User: The target is the prophage maintenance system killer protein: MEYRYLSSSDLIYVNKRVLEFTGEKQEVIQYPEGLSVIIEQPQMVLFGHELYPSLWLKAAFILQKSTKKHIFTDGNKRTAYVITKLFLKLNGYGLKVSKSQGIALMLSVTTSADSEEMMQKVAVFLEKNSVRSNK
The starting binder is an antibody Fv: VH: QVQLVQSGAEVKKPGASVKVSCKASGYPFLFYYIEWVRQAPRQGLEWMGEIDSDEGYTRLNQKFKDRVTMTRDTSTSTVYMELSSLRSEDTAVYYCARSLFISKDNYWGQGTLVTVSS VL: DIVMTQTPLSLSVTPGQPASISCRSSQSLRYLKDENLLYWYLHKPGQPPQLLIYEASKRASGVPDRFSGSGSGTDFTLKISRVEAEDVGVYYCMQALNDPDTFGGGTKVEIK
Where does it sit?

Reply: With each chain numbered sequentially, it covers a mostly helical surface. Heavy CDR3 lies against target V18, F21, Y81, V82, I103 and M106, with light CDR1 beside target L107. Acidic binder residues pair with target K77, R78, K85, K89 and K99. All structures and outcomes here are computed predictions, with no lab measurement behind them.

User: Verdict on the first step, light Y31F?

Reply: Predicted detrimental, so the start remains the working design. This CDR1 tyrosine rests on target I103. The phenylalanine variant cannot be placed reliably, so contacts don't explain the loss.

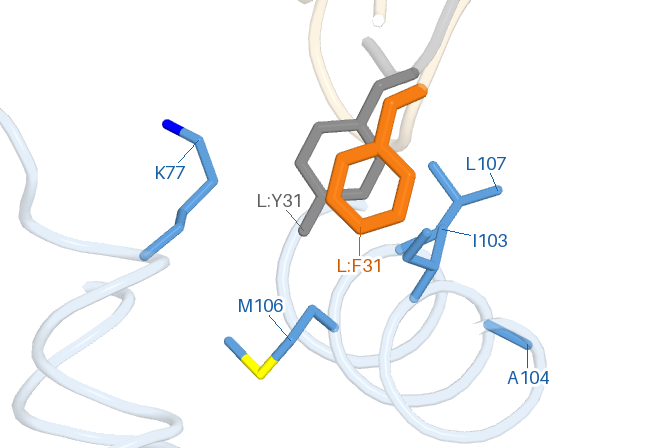
Light Y31F laid onto the earlier pose, with the old side chain gray, the new one orange, and target residues including I103 and L107 blue. Only one of the repeated predictions is pictured each time, with dashes for its possible hydrogen bonds; the description keeps to bonds found in a majority of the models.

User: What's heavy F101G likely to do to binding?

Reply: It is expected to diminish it greatly. The CDR3 ring nestles among target Y81, G102, I103 and M106. Glycine yields no dependable pose, plausibly because that hydrophobic patch is left unfilled.

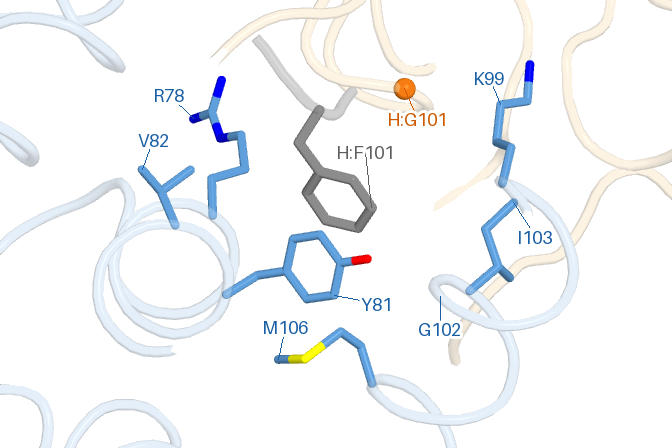
Heavy F101G near target Y81, G102, I103 and M106.

User: Can you tell me whether light A96G damages the interface?

Reply: No, predicted binding benefits greatly, and this becomes the working design. The CDR3 alanine only grazes target K99 and I103, whereas glycine's backbone hydrogen-bonds to K99. Heavy Y32 also gains target F21 and heavy E55 adds contacts with target S133 and N134, though heavy L100 leaves target V18. The benefit may come from this wider resettling.

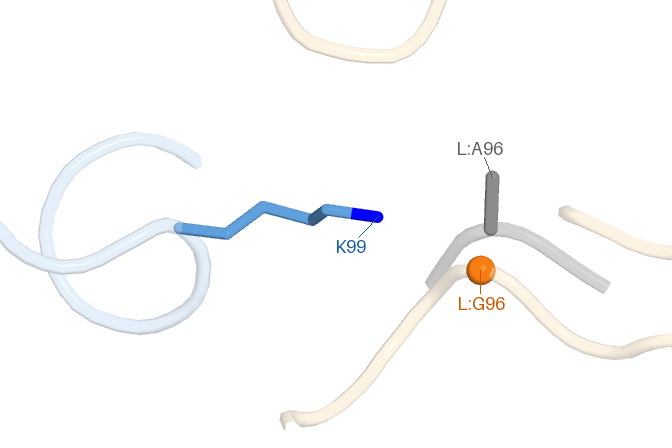
Light A96G beside target K99.

User: Verdict on light E35A?

Reply: Strongly detrimental in the prediction, so glutamate stays. It forms a salt bridge from CDR1 to target K77, while alanine makes no lasting contact. Losing that charge pair is the likely cost.

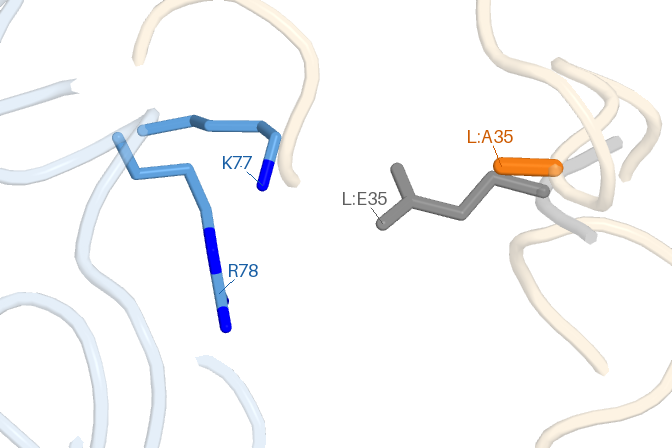
Light E35A near target K77 and R78.

User: What are heavy S53E/I102L/K104F and light G96W likely to do together?

Reply: Enhance predicted binding, and all four join the working design. Light W96 trades the backbone hydrogen bond for packing against target K99 and I103. In heavy CDR3, L102 keeps isoleucine's contacts with target R78 and I103, and F104 makes no stable contact but removes a positive charge near target K99. Heavy 53, in CDR2, has no steady partner before or after. This step alone cannot credit any one edit.

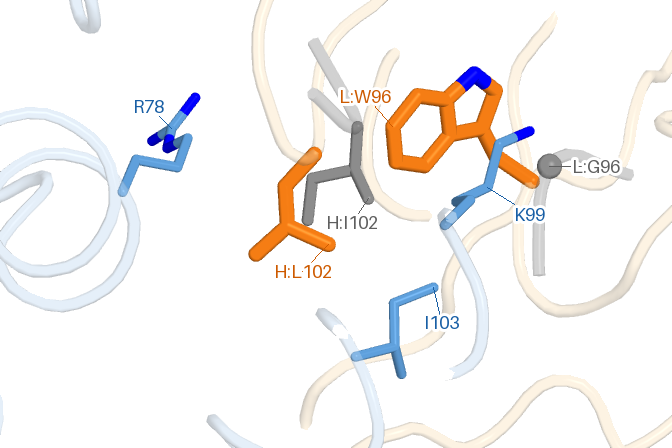
Heavy I102L and light G96W with target R78, K99 and I103.

User: Does heavy Y32N/Y33T with light Y31E/L97W damage the interface?

Reply: Yes, modelled binding suffers badly, and the set is dropped. In heavy CDR1, T33 loses tyrosine's hydrogen bond to target K85, and N32 only brushes target R17. Light Y31 by now touches target K77, I103 and L107, but glutamate keeps only the L107 packing. Light W97 sits more firmly on target I103 than leucine does. The blame cannot be divided among them.

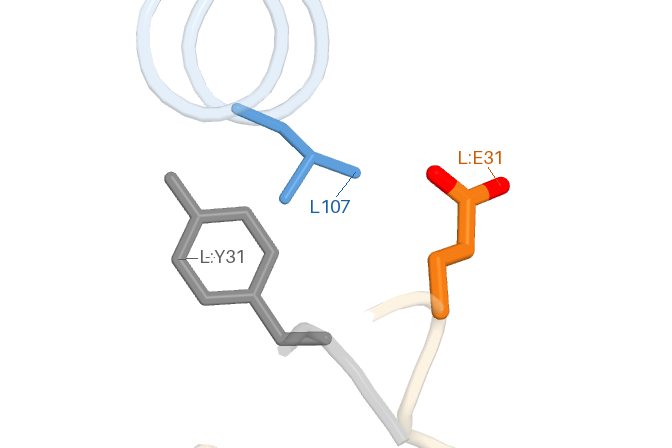
Light Y31E beside target L107, with the old binder laid onto the new pose.

User: Verdict on heavy Y27S/Y32F/R98Y with light D99Y?

Reply: Predicted to be very detrimental, so none is kept. Heavy R98Y exchanges a salt bridge with target E20 for packing on target F21. Heavy S27 skims target R17, heavy F32 loses tyrosine's faint contacts, and light Y99 engages target K99 more closely than aspartate. The whole pose moves, taking heavy F31 off target Y13 and V14, so the lost bridge is only one possible cause.

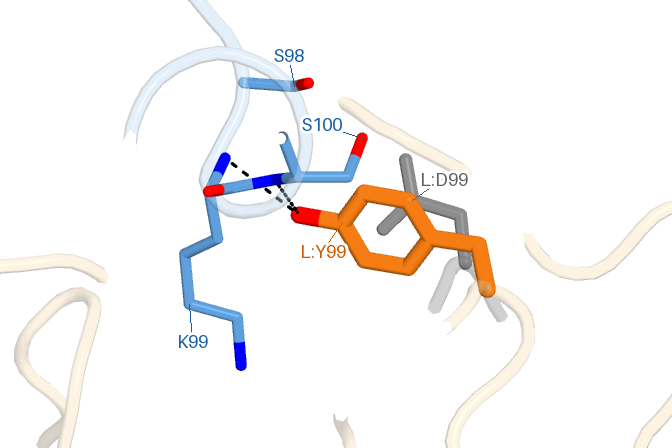
Light D99Y near target S98, K99 and S100.

User: What's light W96G likely to do to binding?

Reply: Likely nothing, by the prediction, and tryptophan stays. Glycine hardly reaches target K99 and I103, although light L97 picks up packing on I103. The large ring seems dispensable, which suggests the earlier four-edit gain comes from somewhere within heavy S53E/I102L/K104F.

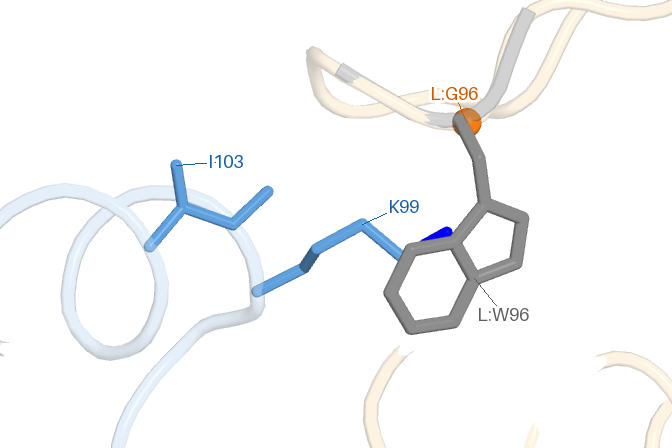
Light W96G beside target K99 and I103.

User: Would heavy S103Y damage the interface?

Reply: No, binding is expected to hold, and the working design keeps serine. That CDR3 residue lies against target F21, while tyrosine only skims target V18 and F21. The extra bulk apparently finds no useful packing.

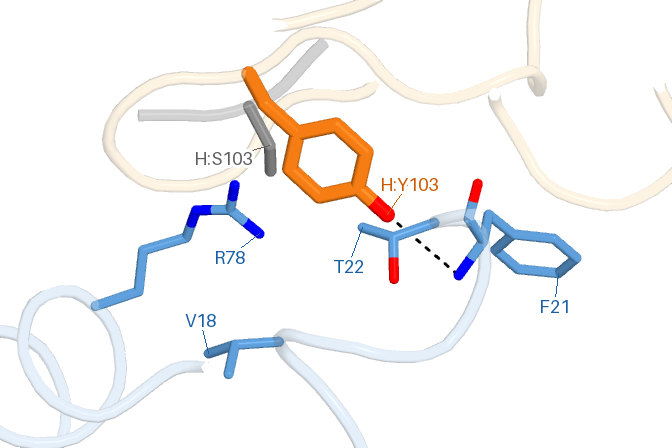
Heavy S103Y near target V18, F21, T22 and R78.

User: Verdict on heavy L102D?

Reply: Detrimental, as modelled, so leucine stays. It touches both target R78 and I103. Aspartate gains a salt bridge with R78 but gives up I103, and heavy Y33 swaps its hydrogen bond to target K85 for other partners. A new charge pair may not repay lost hydrophobic contact and the cost of stripping water from a carboxylate.

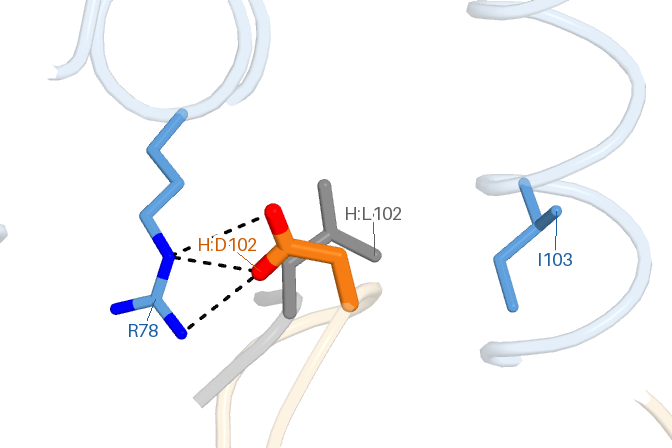
Heavy L102D with target R78 and I103.

User: What's light Y31V likely to do?

Reply: Leave predicted binding about the same, and it is not carried forward. Valine keeps target L107 but loses tyrosine's packing on target K77 and I103 and its hydrogen bond to the L107 backbone. Neither ring nor hydroxyl looks essential in this design, so the earlier phenylalanine result remains unexplained.

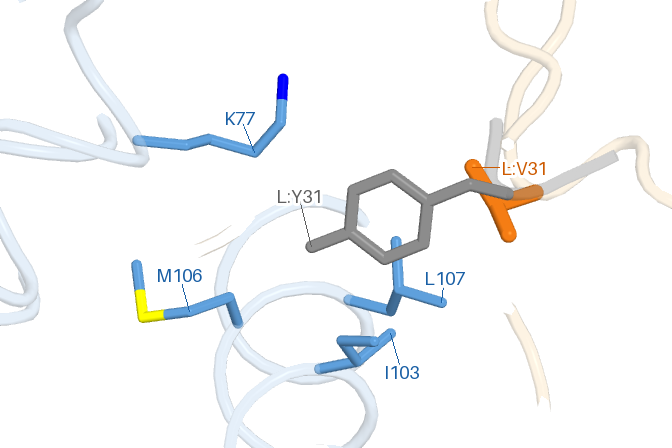
Light Y31V near target K77, I103, M106 and L107.

User: Can you tell me whether heavy Y57Q/L102Q/S103D with light D101W harms the interface?

Reply: Yes, computed binding suffers, and the working design stands. Heavy Y57 spreads from CDR2 across target G94, L95, K96 and V131, while glutamine reaches only K96 and V97. Heavy Q102 keeps leucine's partners, and heavy D103 adds a salt bridge to target R78. Light W101 rests on target S100 and gives up the bridge to target K99, which pairs with heavy E35 instead. No single cause is isolated.

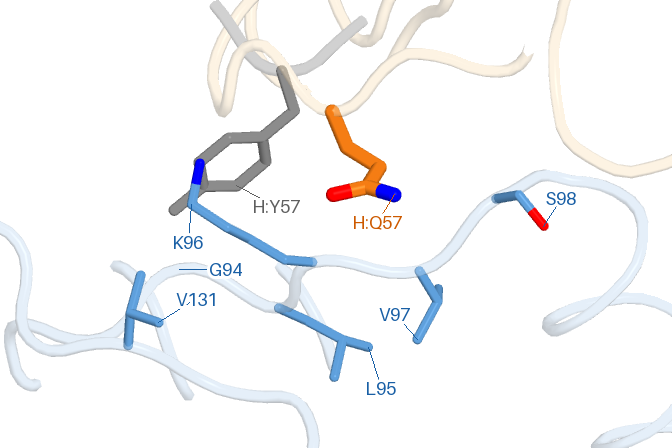
Heavy Y57Q near target G94, L95, K96, V97 and V131.

User: Verdict on heavy Y32M?

Reply: Severely detrimental in the prediction, so it is dropped. Tyrosine makes only glancing contact with target R17 and E20, and methionine reaches target F21. But the neighbours rearrange: heavy F31 leaves target Y13 and V14, and heavy L30 leaves target K89. The tyrosine may matter mainly for positioning CDR1.

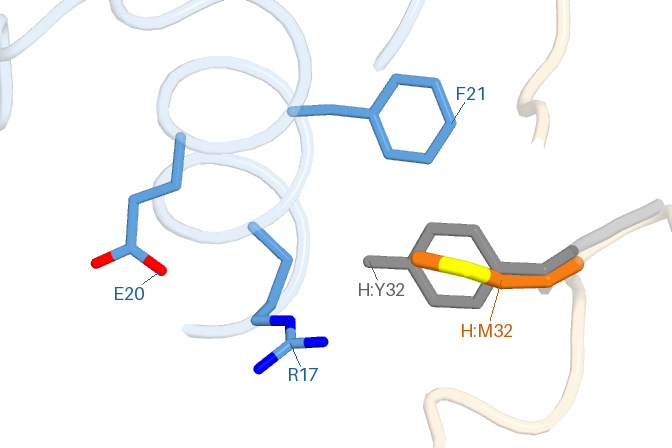
Heavy Y32M near target R17, E20 and F21.

User: What's heavy F31L likely to do to binding?

Reply: It is predicted to enhance it, and it enters the working design. Phenylalanine lies on target Y13, V14 and V82. Leucine keeps V82, adds target L86 and hydrogen-bonds through its backbone to target K85. Elsewhere, heavy D54 bridges to target K135, heavy L100 meets target R17, and heavy Y107 hydrogen-bonds to target E20. The smaller hydrophobic side chain may let the loops seat better.

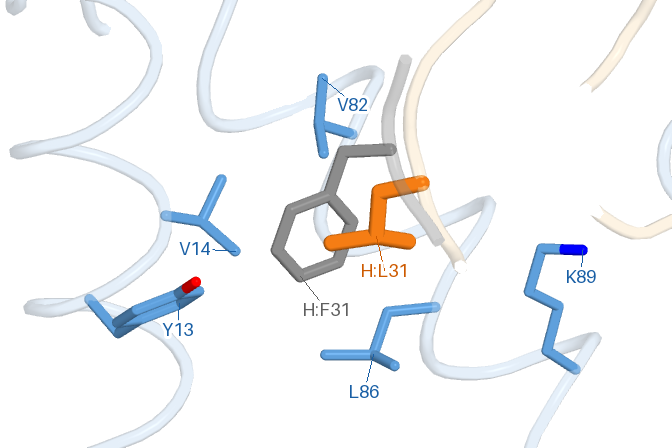
Heavy F31L among target Y13, V14, V82 and L86.

User: Does light Y31D damage the interface?

Reply: Yes, binding is expected to suffer, so tyrosine stays. It packs against target I103 and L107 and hydrogen-bonds to their backbones, while aspartate scarcely reaches L107. Since valine is tolerated, a short charged group probably suits this nonpolar patch poorly.

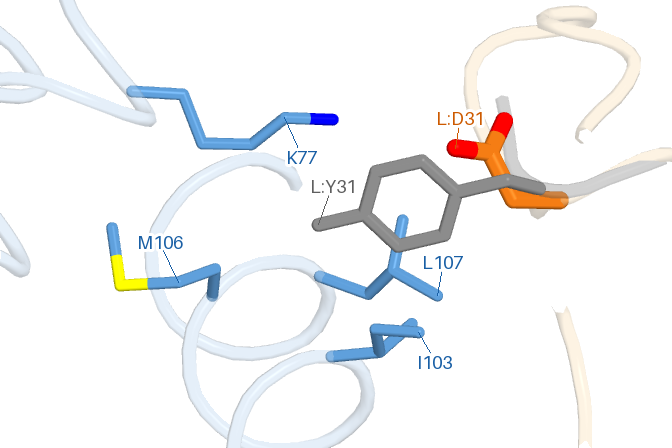
Light Y31D near target K77, I103, M106 and L107.

User: Verdict on heavy Y57Q/R59N/F101Q with light E35Y?

Reply: Highly detrimental, as computed, and none is kept. Heavy Q101 retains target Y81 but leaves target G102, I103 and M106 for S98 and K99. Light Y35 replaces the salt bridge to target K77 with a hydrogen bond. Heavy Q57 keeps only target K96, and heavy N59 only target S98. The loss fits the single edits at heavy 101 and light 35, though their shares here are unknown.

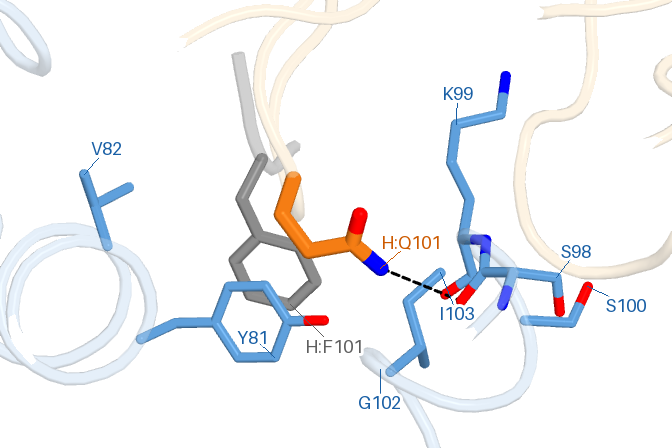
Heavy F101Q near target Y81, S98, K99, G102 and I103.

User: What's light D101E likely to do?

Reply: Likely nothing to predicted binding, and aspartate stays. Both acids form a salt bridge from CDR3 to target K99, whose flexible side chain presumably accommodates the extra length.

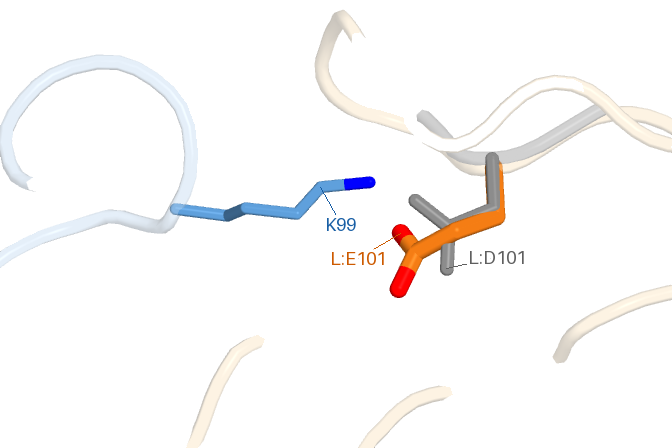
Light D101E beside target K99.

User: Which design ranks best overall?

Reply: The working design carrying heavy F31L/S53E/I102L/K104F and light A96W: VH: QVQLVQSGAEVKKPGASVKVSCKASGYPFLLYYIEWVRQAPRQGLEWMGEIDEDEGYTRLNQKFKDRVTMTRDTSTSTVYMELSSLRSEDTAVYYCARSLFLSFDNYWGQGTLVTVSS VL: DIVMTQTPLSLSVTPGQPASISCRSSQSLRYLKDENLLYWYLHKPGQPPQLLIYEASKRASGVPDRFSGSGSGTDFTLKISRVEAEDVGVYYCMQWLNDPDTFGGGTKVEIK
It ranks far above the start, and its interface is predicted with confidence.

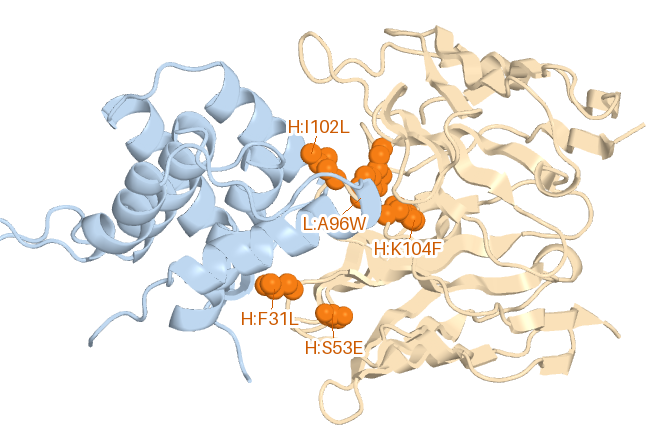
The final complex, with the target pale blue, the binder pale orange and side chains that differ from the start as orange spheres.

User: What does this target want from a binder?

Reply: The predictions favor a hydrophobic centre: an aromatic ring at heavy 101 against target Y81, I103 and M106, an aliphatic residue at heavy 102 against target R78 and I103, and leucine at heavy 31 on target V82 and L86. Beside target L107, light 31 accepts tyrosine or valine. At light 96, glycine outranks alanine, and tryptophan does about as well as glycine.

Around that centre they favor complementary charges, most clearly light E35 with target K77, and light 101 takes either acid for target K99. The best model also pairs heavy D52, D54 and E55 with target K85, K89 and K135, light E55 with target R78, and heavy R98 with target E20, though no single edit tests these. Tyrosine is favored at heavy 32, and less certainly at heavy 33 and 57, which change only in combinations.

They disfavor stripping the ring from heavy 101, neutralizing light 35, replacing heavy Y32 because it looks idle, and putting aspartate on the nonpolar patch at light 31 or heavy 102, even where it gains a salt bridge.